# Side-chain changes in a nanobody against an ABM domain protein

The target is an ABM domain-containing protein from Mucilaginibacter. Its site combines strands, a helical stretch and a terminal loop.

Target sequence: MTLYEFEALNLNEKADAVWRGAFLADREEDGRRIQLYSLPGCYVEVFYDTEANKIVEFRAFSNTQRLAPYLAQINFI

Starting nanobody: QLQLVESGGGLVQAGGSMRLSCAASRNIFASTIGWHRQAPGKQRELVAKILADVTEYADSVKGRFTISRDNTKNTVYLQMNSLKVEDTAVYYCAAYDFPGRKEYWGQGTQVTVSS

Co-folded model of the target and the binder:
Amino acid sequence: MTLYEFEALNLNEKADAVWRGAFLADREEDGRRIQLYSLPGCYVEVFYDTEANKIVEFRAFSNTQRLAPYLAQINFI
Amino acid sequence: QLQLVESGGGLVQAGGSMRLSCAASRNIFASTIGWHRQAPGKQRELVAKILADVTEYADSVKGRFTISRDNTKNTVYLQMNSLKVEDTAVYYCAAYDFPGRKEYWGQGTQVTVSS
Repeated sequence: MTLYEFEALNLNEKADAVWRGAFLADREEDGRRIQLYSLPGCYVEVFYDTEANKIVEFRAFSNTQRLAPYLAQINFI
Repeated sequence: QLQLVESGGGLVQAGGSMRLSCAASRNIFASTIGWHRQAPGKQRELVAKILADVTEYADSVKGRFTISRDNTKNTVYLQMNSLKVEDTAVYYCAAYDFPGRKEYWGQGTQVTVSS
């Protein structure tokens, strides 16, 4: 699924597409939990309101430099 | 369970090049992969890590080393150019799976750089 195909989906369709994707990592930002998924042709960040336990936003992208925060937080011991 | 096997180490002259391989026993696309090294009498240090196409390098190897991967072969590479005597170490491949927060380590491969 290309970035443009994903962006054209409605909210329920976006959730279904993300559910079928590969979970890569998560992070936190300003009290929100952000889950990163890999789809064929793009990446999707899923923003959750942790208090309400509901999805607030889907943010799709194809620029892999946007993965840098996730790589930076992983430290091997 | 994930097994990692390093290969490609050996003896090389300073200024030379060498490529290390890390073969994984299963698909590692969703994993973060790292190369580490430990020189005699020193602590183990990160050399490079990769998630998808995004890479990060230790300052001491930037511009000389390149981490890459071939997902069709479940293999990660470390291309080492312009080698220095200071690069002499045992090089370890490691994988981190974010779900379960599990680390996996290879047995290491020796790289010796002679002047």

All structures and outcomes here are computed, and none is measured. Numbering is sequential along each chain, without an antibody scheme. Every change is to the nanobody, and each variant is compared with the reference, the best design so far.

## Glutamate 103 to threonine

In CDR3, Glu103 touches target Phe76 and hydrogen-bonds to the Ile77 backbone. How does a shorter, neutral residue fare?

Result: Predicted binding is improved, and this becomes the reference. Thr103 keeps the Phe76 contact, here without the hydrogen bond. Binder Leu46 and Lys49 now also meet that ring, suggesting a snugger fit.

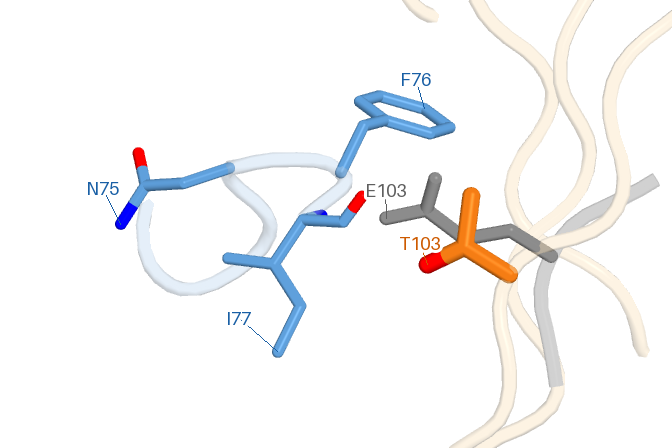
Glutamate 103 (old, gray) to threonine (new, orange), with target Asn75, Phe76 and Ile77 (blue). The close-ups each come from a single predicted structure, whose polar contacts are dashed; only those that persist from model to model count as bonds in the text.

## Glycine 34 to aspartate, lysine 49 to methionine, threonine 103 to aspartate

Gly34 grazes target Phe76, which Thr103 and Lys49 contact. Lys49 also hydrogen-bonds to the target backbone at Leu71 and Ile74. What does shifting the charges do?

Result: The variant is computed to be strongly unfavorable, with no reliable placement. Lost hydrogen bonds and carboxylates beside a nonpolar ring are plausible causes.

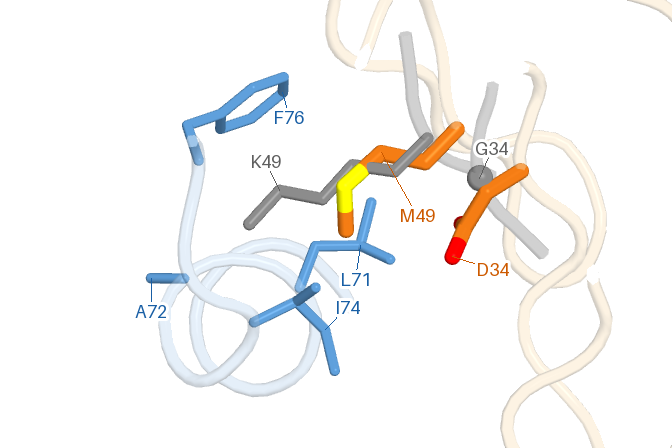
Lysine 49 to methionine and glycine 34 to aspartate, with target Leu71, Ile74 and Phe76.

## Leucine 51 to tyrosine, tyrosine 96 to arginine

Leu51 in CDR2 rests on target Tyr70 and Leu71, and Tyr96 in CDR3 on Ile74 and Phe76. Do more polar residues suit them?

Result: The pair comes out far behind in the prediction, its binding geometry uncertain. Arginine may bring charge into a hydrophobic patch, though its effect is not isolated.

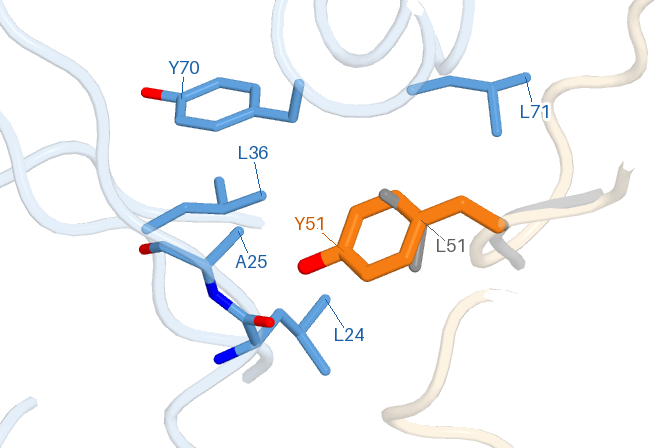
Leucine 51 to tyrosine, overlaid on the reference pose, with target Tyr70 and Leu71.

## Leucine 51 to tyrosine

What if only Leu51, against target Tyr70 and Leu71, changes?

Result: Predicted binding is reduced. Tyrosine keeps both partners, so its larger, rigid ring may simply fit less well.

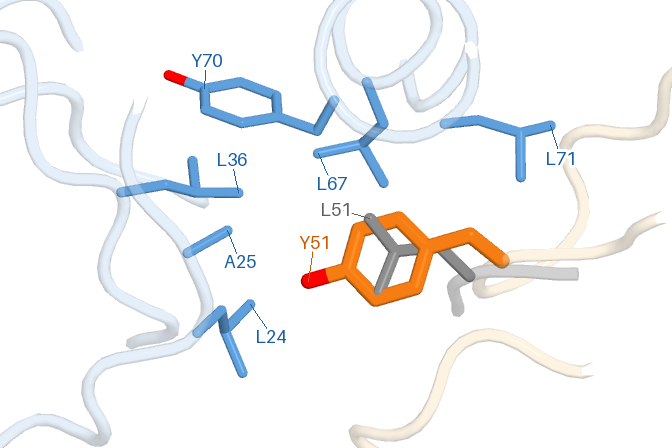
Leucine 51 to tyrosine, with target Leu67, Tyr70 and Leu71.

## Valine 54 to isoleucine

Val54 in CDR2 lies against the target's helical Thr64, Leu67 and Leu71. Does an extra carbon matter?

Result: Predicted binding is essentially unchanged, and valine stays. Isoleucine trades Thr64 for Gln65, apparently an even exchange.

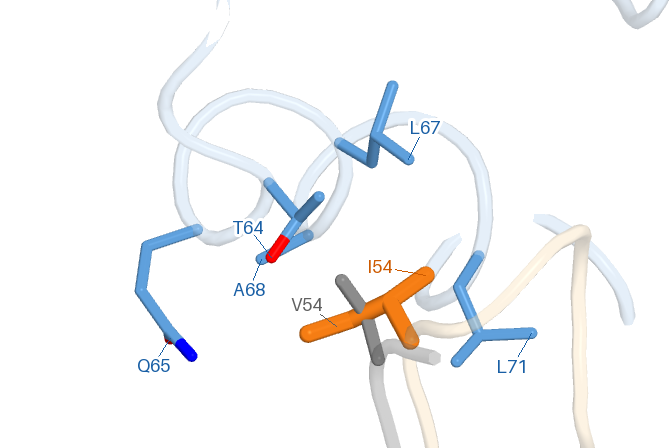
Valine 54 to isoleucine, with target Thr64, Gln65, Leu67 and Leu71.

## Glutamate 56 to leucine

Glu56 in CDR2 contacts target Leu71. How does a hydrophobic replacement compare?

Result: The variant is a poorer predicted binder. Leu56 still meets Leu71, but binder Leu46 loses target Phe76, which may explain the cost.

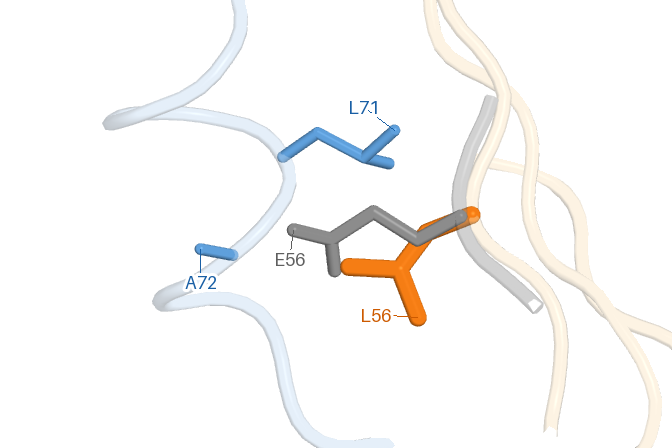
Glutamate 56 to leucine, with target Leu71 and Ala72.

## Aspartate 53 to leucine, threonine 103 to tryptophan

Asp53 in CDR2 hydrogen-bonds to target Thr64, while Thr103 touches target Phe76. What do larger, greasier residues do?

Result: They are predicted to be very damaging, and no dependable complex emerges. Leucine's side chain cannot hydrogen-bond, and tryptophan may crowd Phe76.

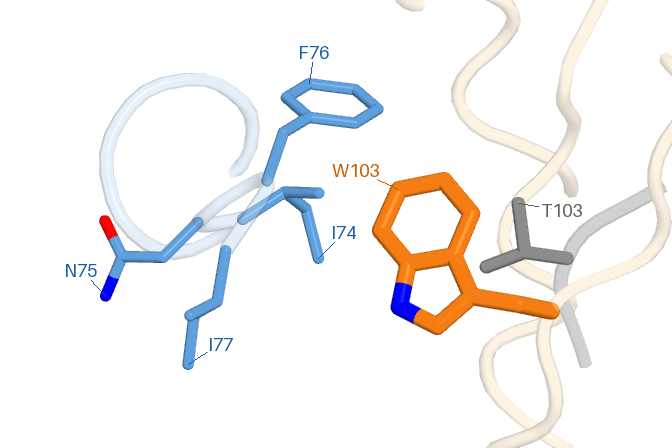
Threonine 103 to tryptophan, with target Phe76 and Ile77.

## Glycine 34 to leucine

Gly34 in CDR1 hardly reaches target Phe76. What happens when it gains a side chain?

Result: The change is computed to be unfavorable. Leu34 meets target Ile74, and contacts form elsewhere with Asn75 and Ile77. However, binder His36, Leu46 and Lys49 lose Phe76, suggesting that glycine leaves room for the ring.

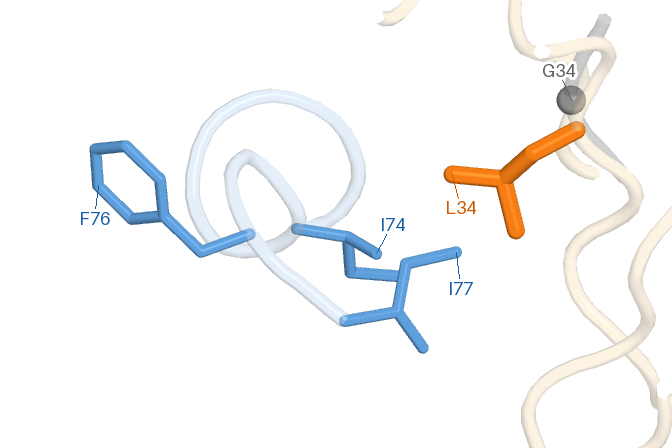
Glycine 34 to leucine, with target Ile74, Phe76 and Ile77.

## Alanine 52 to valine, phenylalanine 98 to serine

Ala52 in CDR2 skims target Tyr43 and Leu67, while Phe98 in CDR3 covers target Ala25, Asp26 and Ile74. What if one grows and the other shrinks?

Result: The variant comes out far ahead in the prediction and becomes the reference. Val52 presses against Leu67, and Ser98 touches target Phe23 and hydrogen-bonds to the strand backbone at Leu24. Binder Leu51 loses target Tyr70. Fuller packing, the new bond or both could be responsible for the gain.

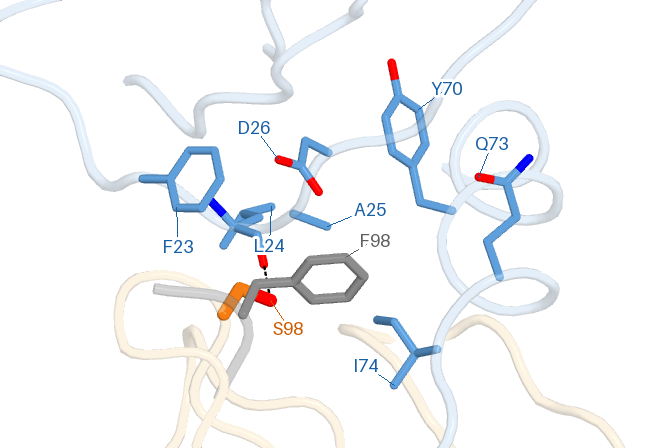
Phenylalanine 98 to serine, with target Phe23, Leu24, Ala25 and Asp26.

## Isoleucine 33 to leucine

Ile33 in CDR1 only brushes target Phe76. Does its branching matter?

Result: The change is predicted to be tolerated, without gain, and the reference stands. Leucine's contact is equally marginal, which probably explains the tie.

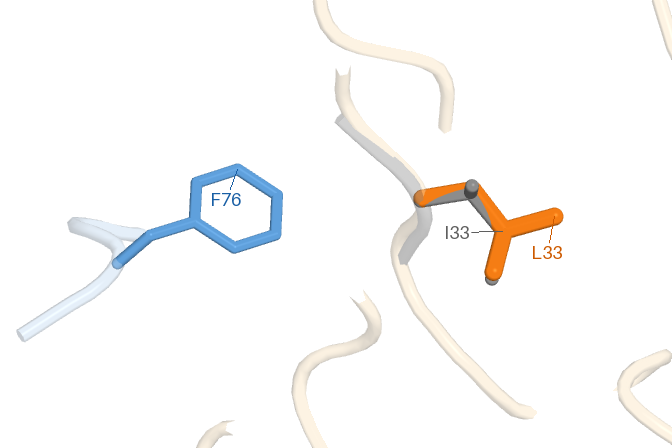
Isoleucine 33 to leucine, with target Phe76.

## Isoleucine 50 to tyrosine, leucine 51 to methionine, threonine 103 to tryptophan

Ile50 grazes target Leu71, Leu51 rests on it, and Thr103 meets target Phe76, in this reference also hydrogen-bonding to the Ile77 backbone. How does added bulk fare?

Result: Predicted binding is sharply reduced, with no trustworthy arrangement. Crowding by Trp103 would fit both variants carrying it, but neither isolates it.

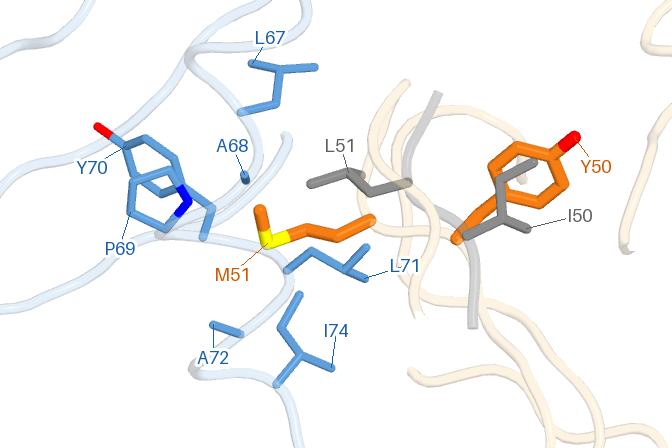
Leucine 51 to methionine and isoleucine 50 to tyrosine, overlaid on the reference pose, with target Tyr70 and Leu71.

## Aspartate 53 to arginine

Asp53 touches and hydrogen-bonds to target Thr64. What does reversing its charge do?

Result: This variant falls behind in the prediction. Arg53 finds no lasting partner, so losing the Thr64 interaction is the likely cost.

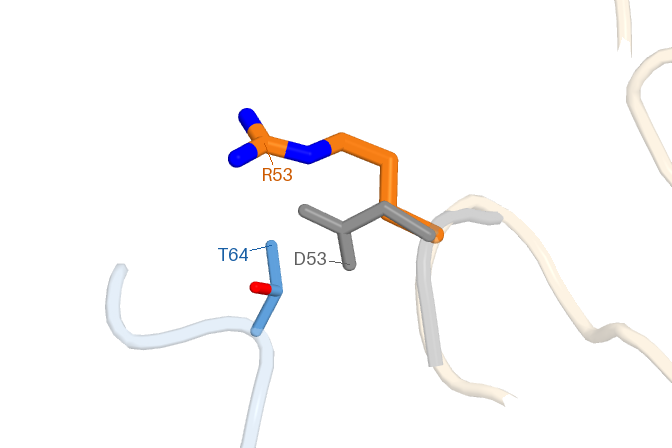
Aspartate 53 to arginine, with target Thr64.

## Isoleucine 33 to leucine, proline 99 to arginine, glycine 100 to tyrosine

Ile33 brushes target Phe76. In CDR3, Pro99 lies on target Phe23 and Gly100 has no consistent partner. What follows from changing them together?

Result: The variant is a better predicted binder, and all three changes enter the reference. Leu33 still skims Phe76, Arg99 meets Phe23, and Tyr100 has no regular contact, leaving the gain unexplained.

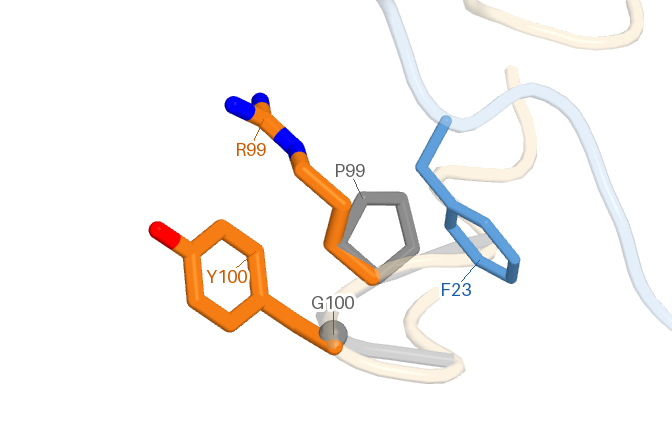
Proline 99 to arginine and glycine 100 to tyrosine, with target Phe23.

## Valine 54 to asparagine, tyrosine 96 to isoleucine

Val54 now contacts target Thr64, Ala68 and Leu71, while Tyr96 spans target Ile74 and Phe76. How do an amide and a branched chain compare?

Result: The pair is computed to be highly unfavorable. Asn54 hydrogen-bonds to the Thr64 backbone and touches Leu67, but leaves Ala68 and Leu71. Ile96 keeps only Phe76. Lost hydrophobic packing probably outweighs the new bond.

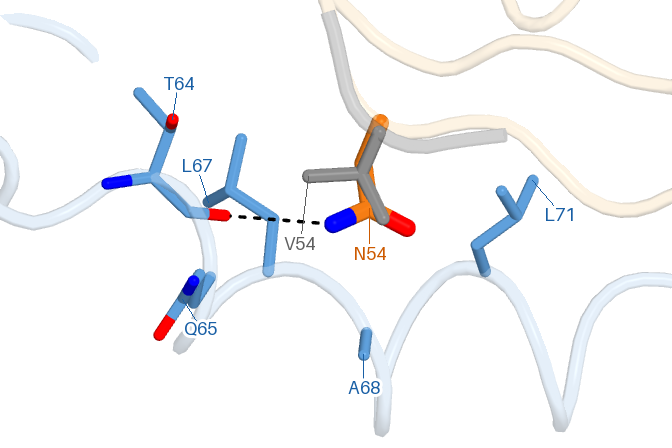
Valine 54 to asparagine, with target Thr64, Leu67, Ala68 and Leu71.

## Glutamate 56 to leucine, tyrosine 96 to leucine, serine 98 to alanine

Glu56 now skims target Leu71 and Ala72, Tyr96 contacts target Ile74 and Phe76, and Ser98 meets target Phe23 and bonds to Leu24's backbone. What if all become nonpolar?

Result: Predicted binding is about the same, so the reference stays. Leu56 settles against Leu71 and Ala72, Leu96 keeps only Phe76, and Ala98 only Phe23. New packing may offset the losses.

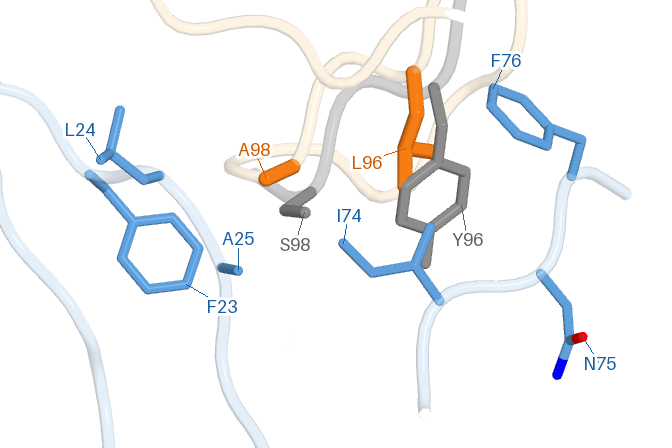
Serine 98 to alanine and tyrosine 96 to leucine, with target Phe23, Leu24, Ile74 and Phe76.

## Isoleucine 50 to tryptophan, valine 52 to phenylalanine, glutamate 56 to tryptophan

Val52 sits against target Tyr43 and Leu67, while Ile50 and Glu56 lightly touch target Leu71, and Glu56 also target Ala72. Do aromatics suit CDR2?

Result: The combination is predicted to be severely damaging, with no convincing placement. The rings may be too bulky beside the helical stretch.

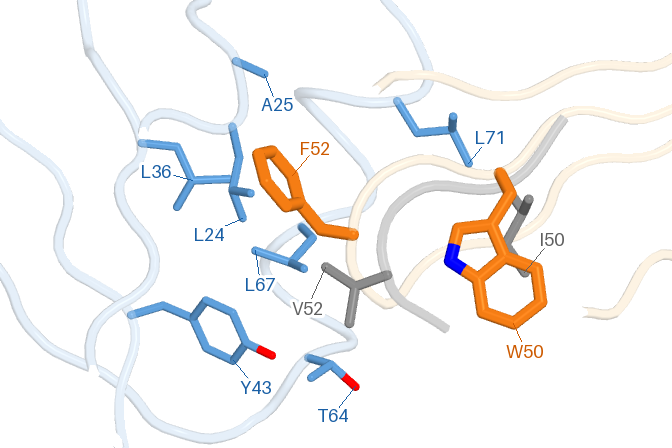
Valine 52 to phenylalanine and isoleucine 50 to tryptophan, overlaid on the reference pose, with target Tyr43, Leu67 and Leu71.

## What this target wants

The best design carries Leu33, Val52, Ser98, Arg99, Tyr100 and Thr103, and is a far better predicted binder than the start.

Its sequence: QLQLVESGGGLVQAGGSMRLSCAASRNIFASTLGWHRQAPGKQRELVAKILVDVTEYADSVKGRFTISRDNTKNTVYLQMNSLKVEDTAVYYCAAYDSRYRKTYWGQGTQVTVSS

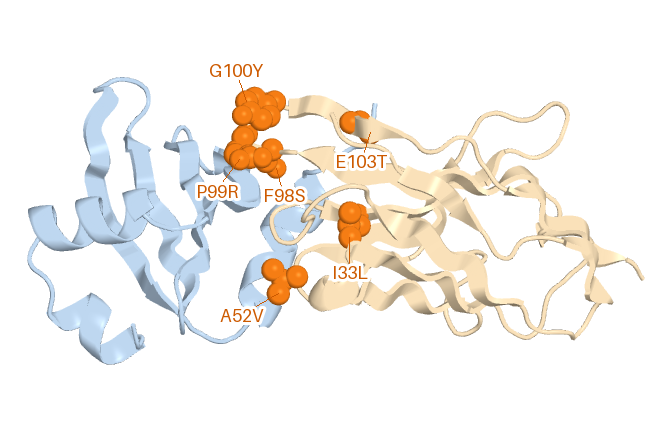
The final complex, with the target pale blue, the binder pale orange and changed side chains as orange spheres.

The predictions favor enclosing target Phe76 with binder His36, Leu46, Lys49, Ala94, Tyr96, Thr103 and Trp105, with Gly34 apparently leaving space and Lys49 bonding to the target backbone.

Along the helical stretch, they favor modest aliphatic residues at binder positions 51, 52 and 54, plus Asp53 as a hydrogen-bond partner for target Thr64. At the strands, the preferred design sets binder Ser98 and Arg99 against Phe23, bonds Ser98 to the Leu24 backbone, and forms a salt bridge between binder Arg101 and target Asp26.

The predictions disfavor binder Leu34, Tyr51, Arg53 and Leu56 as single changes. More tentatively, since the evidence comes from combinations, they argue against new charges around target Phe76, asparagine at binder position 54, and large aromatics at 50, 52, 56 or 103.